Minibinder variants against the ascorbate-specific PTS system EIIA component

The target was the ascorbate-specific PTS system EIIA component from Lactobacillales.

Target sequence: MQNVFSEENIKIISQIDNWQKAVEIACQPLLEEKKITQKYVTNIIKSVKKYGPYMVLTDYFALMHAKPGEGVNQLAMSLLVVKEPIDLEGKKVKIFLILACPDSKSHIKTLKEVAGVLMDQCNFELILKGTKSQIIDLFQKKEMDGGKK

Starting binder sequence: MYEKMIQDVKAELKEYVKNPPAPPPVQSAAAKVLFIFYGAPGKVSKETRRELKSYLRKIRENYLDDEFLMSLIDEALK

The predicted pose of the binder on its target:
């Protein structure tokens, strides 16, 4: 798996009006690169509206994903950090991680890699408060390190 | 963070065993378990692993036709 994060798909923004706009902004680089289609974005938004904020995995962190394959042309991730917490259907979120996978096997592999980075408390705080450069370095180091502690 | 996430997902899985919802919330709960197992393996006791796996085994029976959810659950049960 190549490095999926770069300058273009990590964004740090001070404030966004609402969670739908945040999802759209986070997905924009992936749409522009044609890695996902608008259908994938729509599927995420519809699912949140229908089933509530189930994608909020822990305080401030939402893993925005839908079923692998539909509206996904290739493996892609995008990270959006918003300094002012956004209300996502009753839960406060600052970190919107978009995950788009073409199949279930790549989805599981990617989840494991992301978990190795994000479930470290120091890494989580760096994502919340760090610079784009620090966040990029964090995910690039994870690829070399294999994620074990 | 780990302890709160563990407690939250236990409560979610327990409720989903009792009252199986549509797949998306269950898929997210299974993803949470994978996050815990793979991101914080040294922070999760054997008892907690066994408990979470037990809930997933019960849930599995209600979603046999959902290939994505089944792949998440089966991975967590390894």
């Amino acid at each position: 798996m190549q490095n999926v994060f770069s300058e273009e798909n990590i964004k740090i923004i001070s404030q966004i009006d609402n969670w739908q706009k945040a999802v759209e902004i986070a997905c924009q680089p992936l749409l522009e690169e044609k890695k996902i289609t608008q259908k994938y974005v729509t599927n995420i938004i519809k699912s949140v509206k229908k089933y509530g904020p189930y994608m909020v995995l822990t305080d401030y962190f939402a893993l925005m994903h839908a079923k692998p394959g539909e509206g996904v042309n290739q493996l892609a991730m995008s990270l959006l950090v918003v300094k002012e917490p956004i209300d996502l259907e009753g839960k406060k979120v600052k970190i919107f991680l978009i995950l788009a996978c073409p199949d279930s096997k790549s989805h599981i592999k990617t989840l494991k890699e992301v978990a190795g980075v994000l479930m470290d408390q120091c890494n989580f705080e760096l994502i919340l408060k760090g610079t784009k450069s620090q966040i990029i370095d964090l995910f690039q180091k994870k690829e070399m390190d294999g994620g074990k502690k | 963070m780990y302890e709160k996430m563990i407690q939250d997902v236990k409560a979610e899985l327990k409720e989903y065993v009792k009252n199986p919802p549509a797949p998306p919330p269950v898929q997210s709960a299974a993803a949470k378990v994978l996050f815990i197992f793979y991101g914080a393996p040294g922070k999760v006791s054997k008892e907690t692993r066994r408990e979470l796996k037990s809930y997933l085994r019960k849930i599995r029976e209600n979603y046999l036709d959902d290939e994505f959810l089944m792949s998440l659950i089966d991975e967590a049960l390894k």

Every structure and binding effect described here was computed, not measured.

1. Met1Trp/Phe35Tyr/Phe68Val lowered predicted affinity relative to the starting binder, which remained the template (the best design so far). In binder helix 2, Phe35 had sat in a hydrophobic patch formed by target Leu57, Phe61, Leu63, Val114, Ala115, Leu118 and Met119; tyrosine lost Leu63 and Leu118. In helix 4, the smaller Val68 kept target Pro68 but lost Lys67 and His107, while Trp1 retained methionine's partners. A hydroxyl in a greasy patch and a missing ring were both plausible costs, but they were not separated.

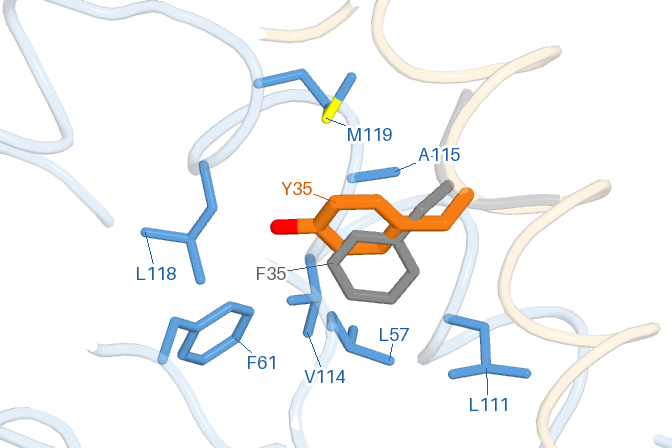
Phe35Tyr, with the old side chain gray, the new one orange, and target residues including Leu57, Phe61 and Met119 blue. Here and below, any dashes link polar atoms that lie close in one sampled model; the text follows the consensus of the predictions, so the two can differ.

2. Met1Arg/Ala22Ser left predicted affinity about the same. At the binder's N-terminus, arginine gave up methionine's contacts with target Thr58, Met119 and Phe124, while loop residue 22 still rested against target Tyr51. This suggested that the terminal contacts contributed little.

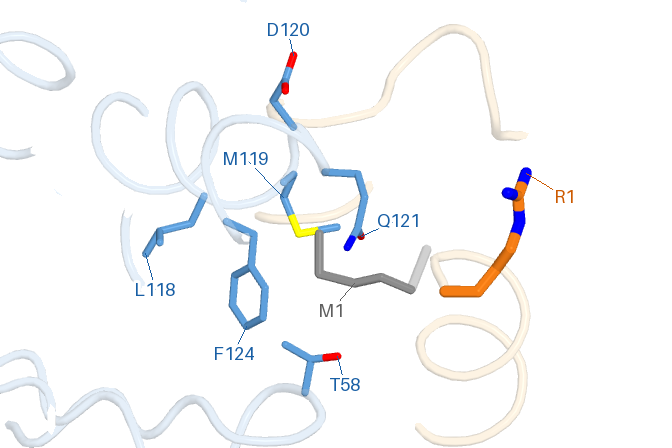
Met1Arg, shown with target Thr58, Met119 and Phe124.

3. With Met1Thr/Gly39Tyr/Phe68Ser, predicted affinity was essentially unchanged. Binder Thr1 only grazed target Thr58, and Ser68 kept only target Pro68. However, Tyr39 in helix 2 lay across target Ala115, Gly116 and Met119 and hydrogen-bonded to Asp120, and binder Gln27 gained a hydrogen bond to target His65. Gains and losses may have cancelled.

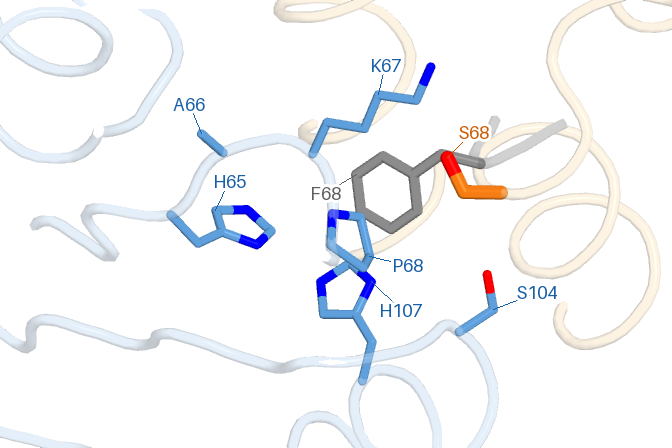
Phe68Ser, shown with target Lys67, Pro68 and His107.

4. Pro24Arg made no appreciable difference to predicted affinity. Arginine leaned on target Tyr51 and Tyr54 from binder helix 2, as proline had. Its long aliphatic stem may have offered those rings a comparable surface.

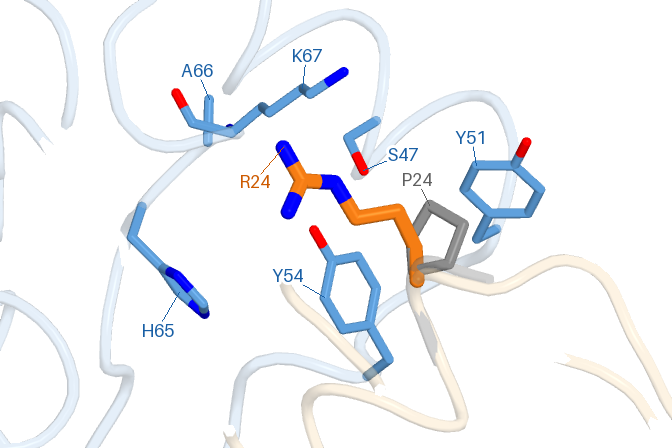
Pro24Arg, shown with target Tyr51 and Tyr54.

5. Predicted affinity held steady with Lys4His. Lysine in binder helix 1 had formed a salt bridge with target Asp59, which histidine scarcely reached. The charge pair apparently added little, as is common when water competes for both partners.

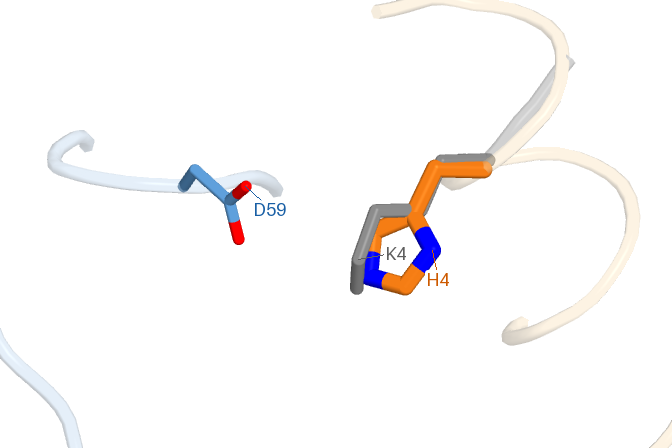
Lys4His, shown with target Asp59.

6. Met1Phe gave about the same predicted affinity as the template. The ring preserved the hydrophobic contacts with target Met119 and Phe124 but lost Thr58, adding to the evidence that the binder's first position was permissive.

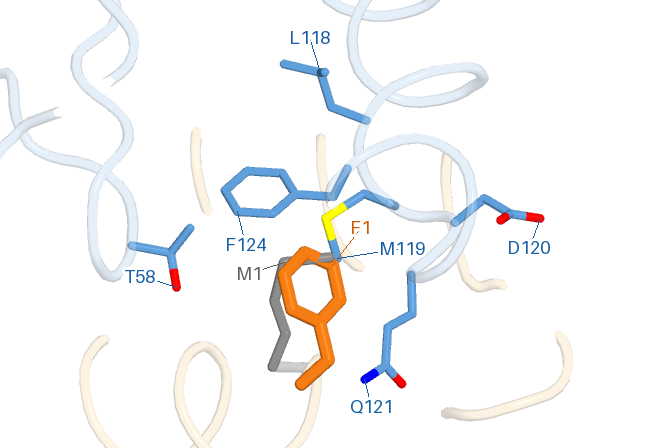
Met1Phe, shown with target Thr58, Met119 and Phe124.

7. Lys4Ile had little effect on predicted affinity. Isoleucine could not pair with target Asp59 and found no other lasting partner. Together with Lys4His, this indicated that the salt bridge was dispensable.

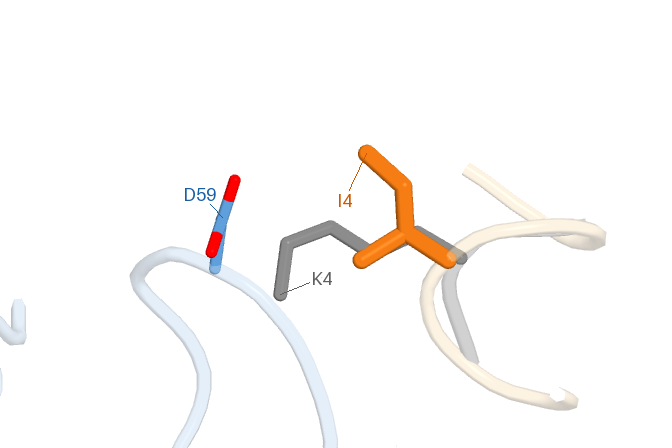
Lys4Ile, shown with target Asp59.

8. For Ala22Leu/Tyr38Asp/Gly39Gln, predicted affinity was much lower. In the template, binder Ala22 touched target Tyr51, Tyr38 hydrogen-bonded to target Lys112, and Gly39 lay near target Ala115, Gly116 and Met119. The variant could not be placed reliably on the target, so its contacts could not reveal which mutation did the damage.

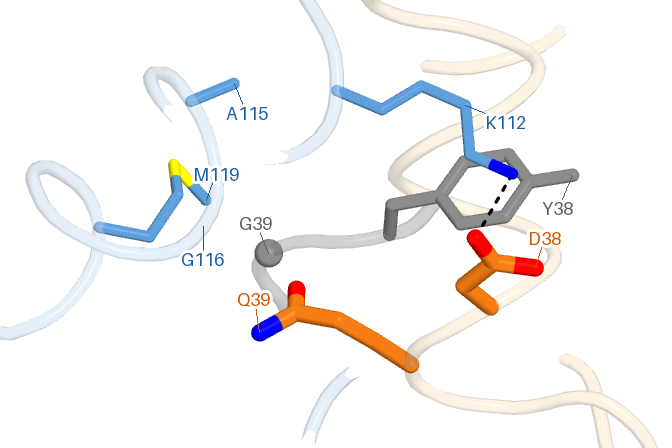
Tyr38Asp/Gly39Gln, shown with target Lys112, Ala115, Gly116 and Met119.

9. Ala31Ile produced much higher predicted affinity and became the template. Alanine in binder helix 2 had only brushed target Leu111, whereas isoleucine nestled against both Leu111 and Leu63. The larger, branched side chain probably filled an underused hydrophobic space. The gain came even though binder Phe35 lost target Leu63 and Leu118, and binder Phe68 lost target Lys67.

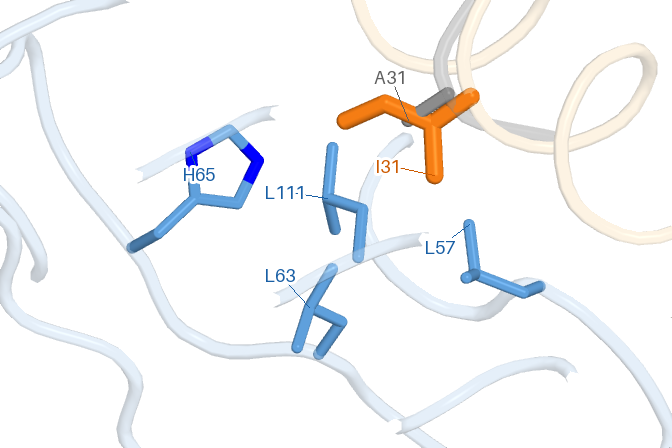
Ala31Ile, shown with target Leu57, Leu63, His65 and Leu111.

10. Met5Gly/Phe68Tyr had lower predicted affinity than the new template. Glycine removed the helix 1 side chain that had covered target Leu57, Thr58 and Met119, and binder Met1 lost target Met119 and Phe124. Binder Tyr68 gained hydrogen bonds to target His65 and His107 but lost Ser104. Weaker hydrophobic anchoring of helix 1 was a reasonable explanation, although neither mutation was tested alone.

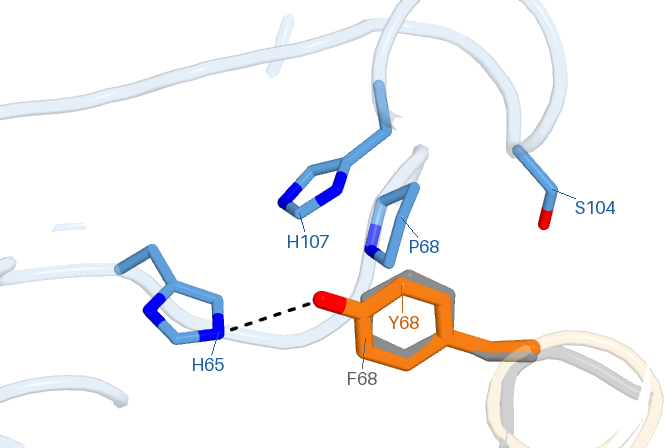
Phe68Tyr, shown with target His65, Pro68, Ser104 and His107.

11. Glu75Tyr resulted in lower predicted affinity. This helix 4 position still touched target Ile108 and Lys112, but a hydrogen bond replaced its salt bridge to Lys112. Binder Lys4 also lost its salt bridge to target Asp59. The bulky ring may have fitted less comfortably than a flexible chain, though the contacts did not settle the cause.

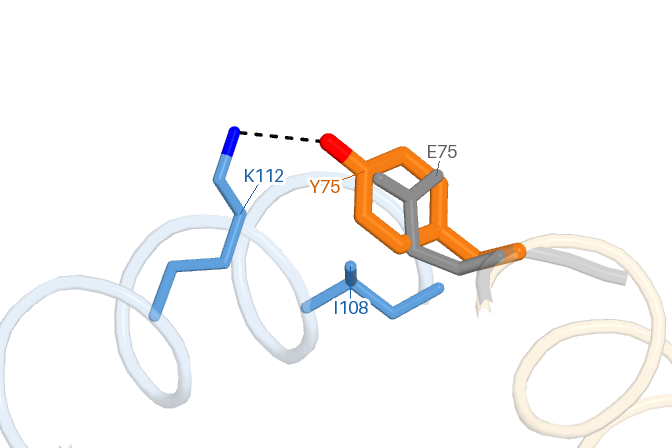
Glu75Tyr, shown with target Ile108 and Lys112.

12. Tyr2Leu/Leu34Ile gave higher predicted affinity, and both mutations joined Ala31Ile in the template. Binder residue 2 remained at the edge of target Met119. In helix 2, Ile34 skimmed target Leu111, as leucine had, and now also Lys112. Such marginal contacts did not explain the improvement.

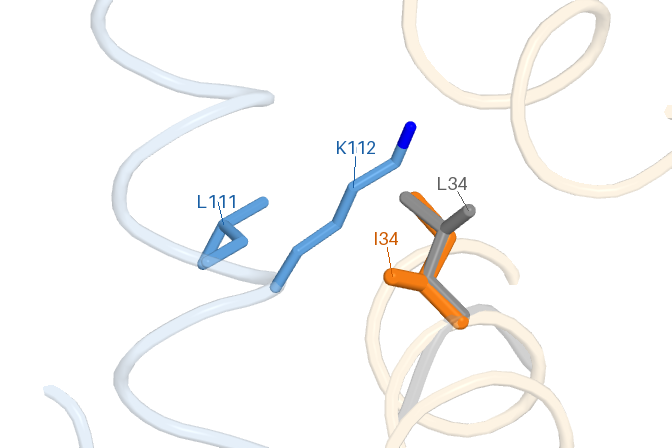
Leu34Ile, shown with target Leu111 and Lys112.

13. Pro24Gln/Leu64Lys/Ser71Ala left predicted affinity roughly where it was and was not carried forward. Binder Gln24 maintained the contacts with target Tyr51 and Tyr54, as arginine had earlier. Loop residue 64 had no persistent target partner before or after, and residue 71 in helix 4 stayed on the fringe of target Ser104 and Ile108.

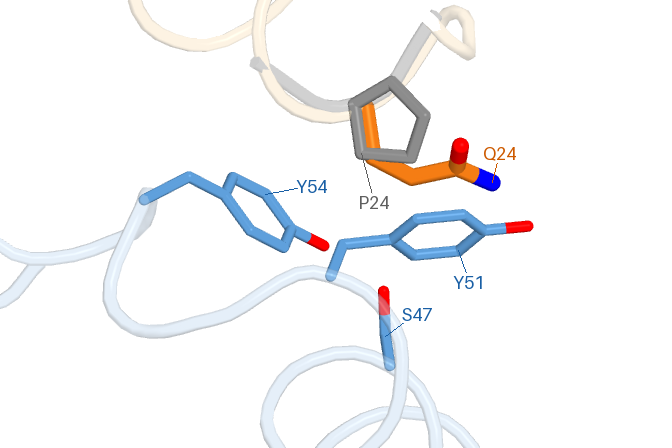
Pro24Gln, shown with target Ser47, Tyr51 and Tyr54.

14. With Ser28Gly/Leu69Ala/Ser71Ala, predicted affinity was higher, and this variant became the template. Glycine in helix 2 gave up serine's hydrogen bond to the backbone of target Tyr54, and neither new alanine made substantial target contact. Elsewhere, binder Ile34 settled against target Leu111, Glu67 hydrogen-bonded to target Ser104, and Phe68 met target His65. Smaller side chains may have let the helices seat better, but no single mutation could be credited.

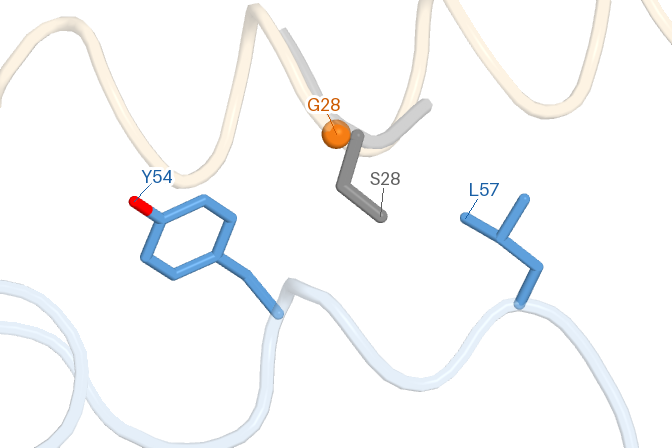
Ser28Gly, shown with target Tyr54 and Leu57.

15. Tyr38Glu/Glu67Asn was about level with the template in predicted affinity. Binder Glu38 stayed against target Lys112 and added Ala115, while Asn67 lost the hydrogen bond to target Ser104. Neither that bond nor the ring at 38 seemed essential. Tolerance of glutamate here also suggested that negative charge at 38 was not enough to explain variant 8.

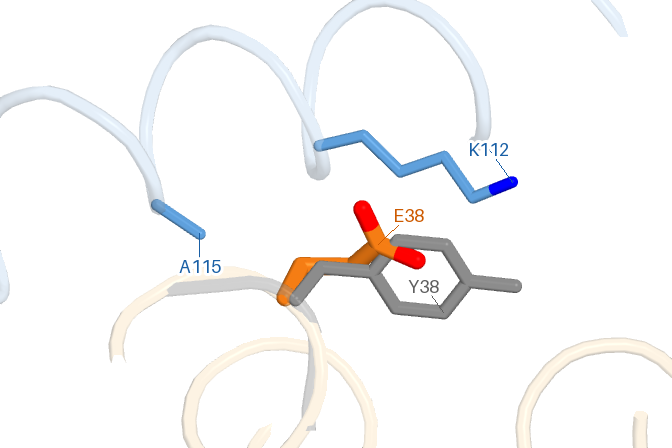
Tyr38Glu, shown with target Lys112 and Ala115.

16. Glu75Lys left predicted affinity about the same. Lysine still lay against target Ile108 and Lys112, although it replaced a salt bridge with neighboring positive charges. Charge therefore seemed secondary here, and the cost of Glu75Tyr, on an earlier template, more likely reflected side-chain shape.

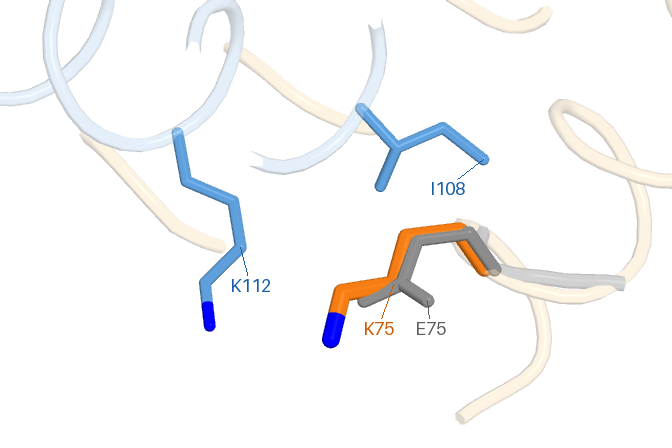
Glu75Lys, shown with target Ile108 and Lys112.

17. Phe35Leu/Phe68Tyr lowered predicted affinity and was not kept. Binder Leu35 held on to target Leu57, Leu111, Ala115 and Met119 but no longer reached Phe61 or Val114, and binder Ile31 and Ile34 lost target Leu57 and Leu111, respectively. Tyr68 hydrogen-bonded to target His107 and exchanged His65 and Ser104 for Lys67. An underfilled hydrophobic patch was a plausible cause, but Phe68Tyr, also present in variant 10, could have contributed.

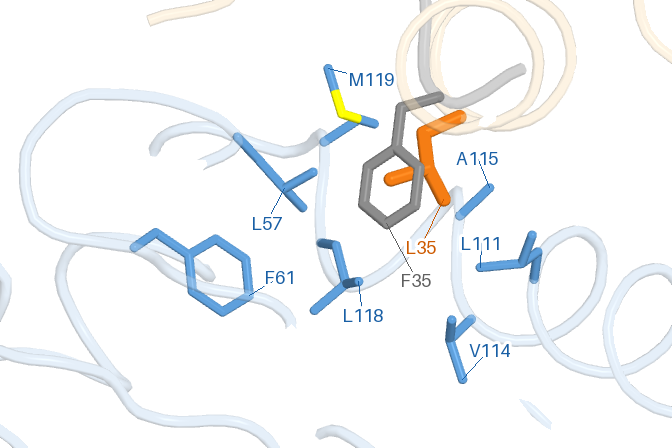
Phe35Leu, shown with target residues including Leu57, Phe61, Val114 and Met119.

The best design overall was variant 14, carrying Tyr2Leu/Ser28Gly/Ala31Ile/Leu34Ile/Leu69Ala/Ser71Ala. Its predicted affinity was much higher than that of the starting binder, and its interface was modelled with confidence.

Final binder sequence: MLEKMIQDVKAELKEYVKNPPAPPPVQGAAIKVIFIFYGAPGKVSKETRRELKSYLRKIRENYLDDEFAMALIDEALK

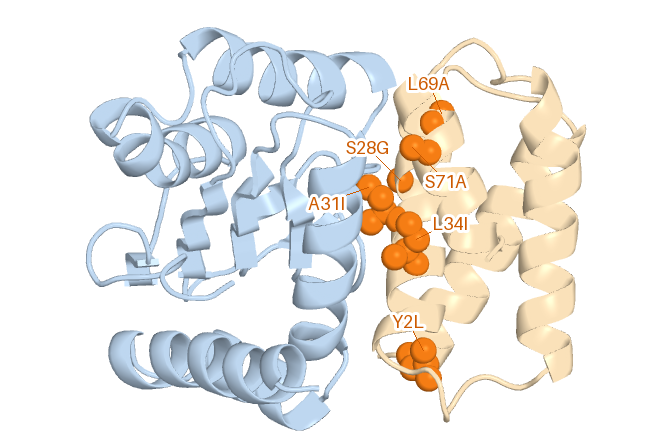
The final complex, with the target pale blue, the binder pale orange, and side chains that differ from the start as orange spheres.

Taken together, the predictions favored a hydrophobic face on binder helix 2, fitted against target Leu57, Phe61, Leu111, Val114, Ala115 and Met119. Isoleucine in place of alanine at 31 had the clearest support, since it gave a large gain on its own. Phe35 and Ile34 completed that face, flanked by binder Met5 against target Leu57 and Met119 and by binder Phe68 against target His65, Pro68 and His107. Support for those residues, and for leucine at 2 and small side chains at 28, 69 and 71, came only from combined mutations.

The predictions were more permissive around the edges: binder positions 1, 4 and 24 accepted varied side chains, and the salt bridges to target Asp59 and Lys112 were expendable. At binder position 75, they favored a flexible chain of either charge over tyrosine. They also argued against the combinations that replaced Phe35 with tyrosine or leucine or cut Met5 to glycine, each of which altered Phe68 too, and most strongly against Ala22Leu/Tyr38Asp/Gly39Gln. Above all, they favored filling the target's central hydrophobic patch with well-fitting nonpolar side chains.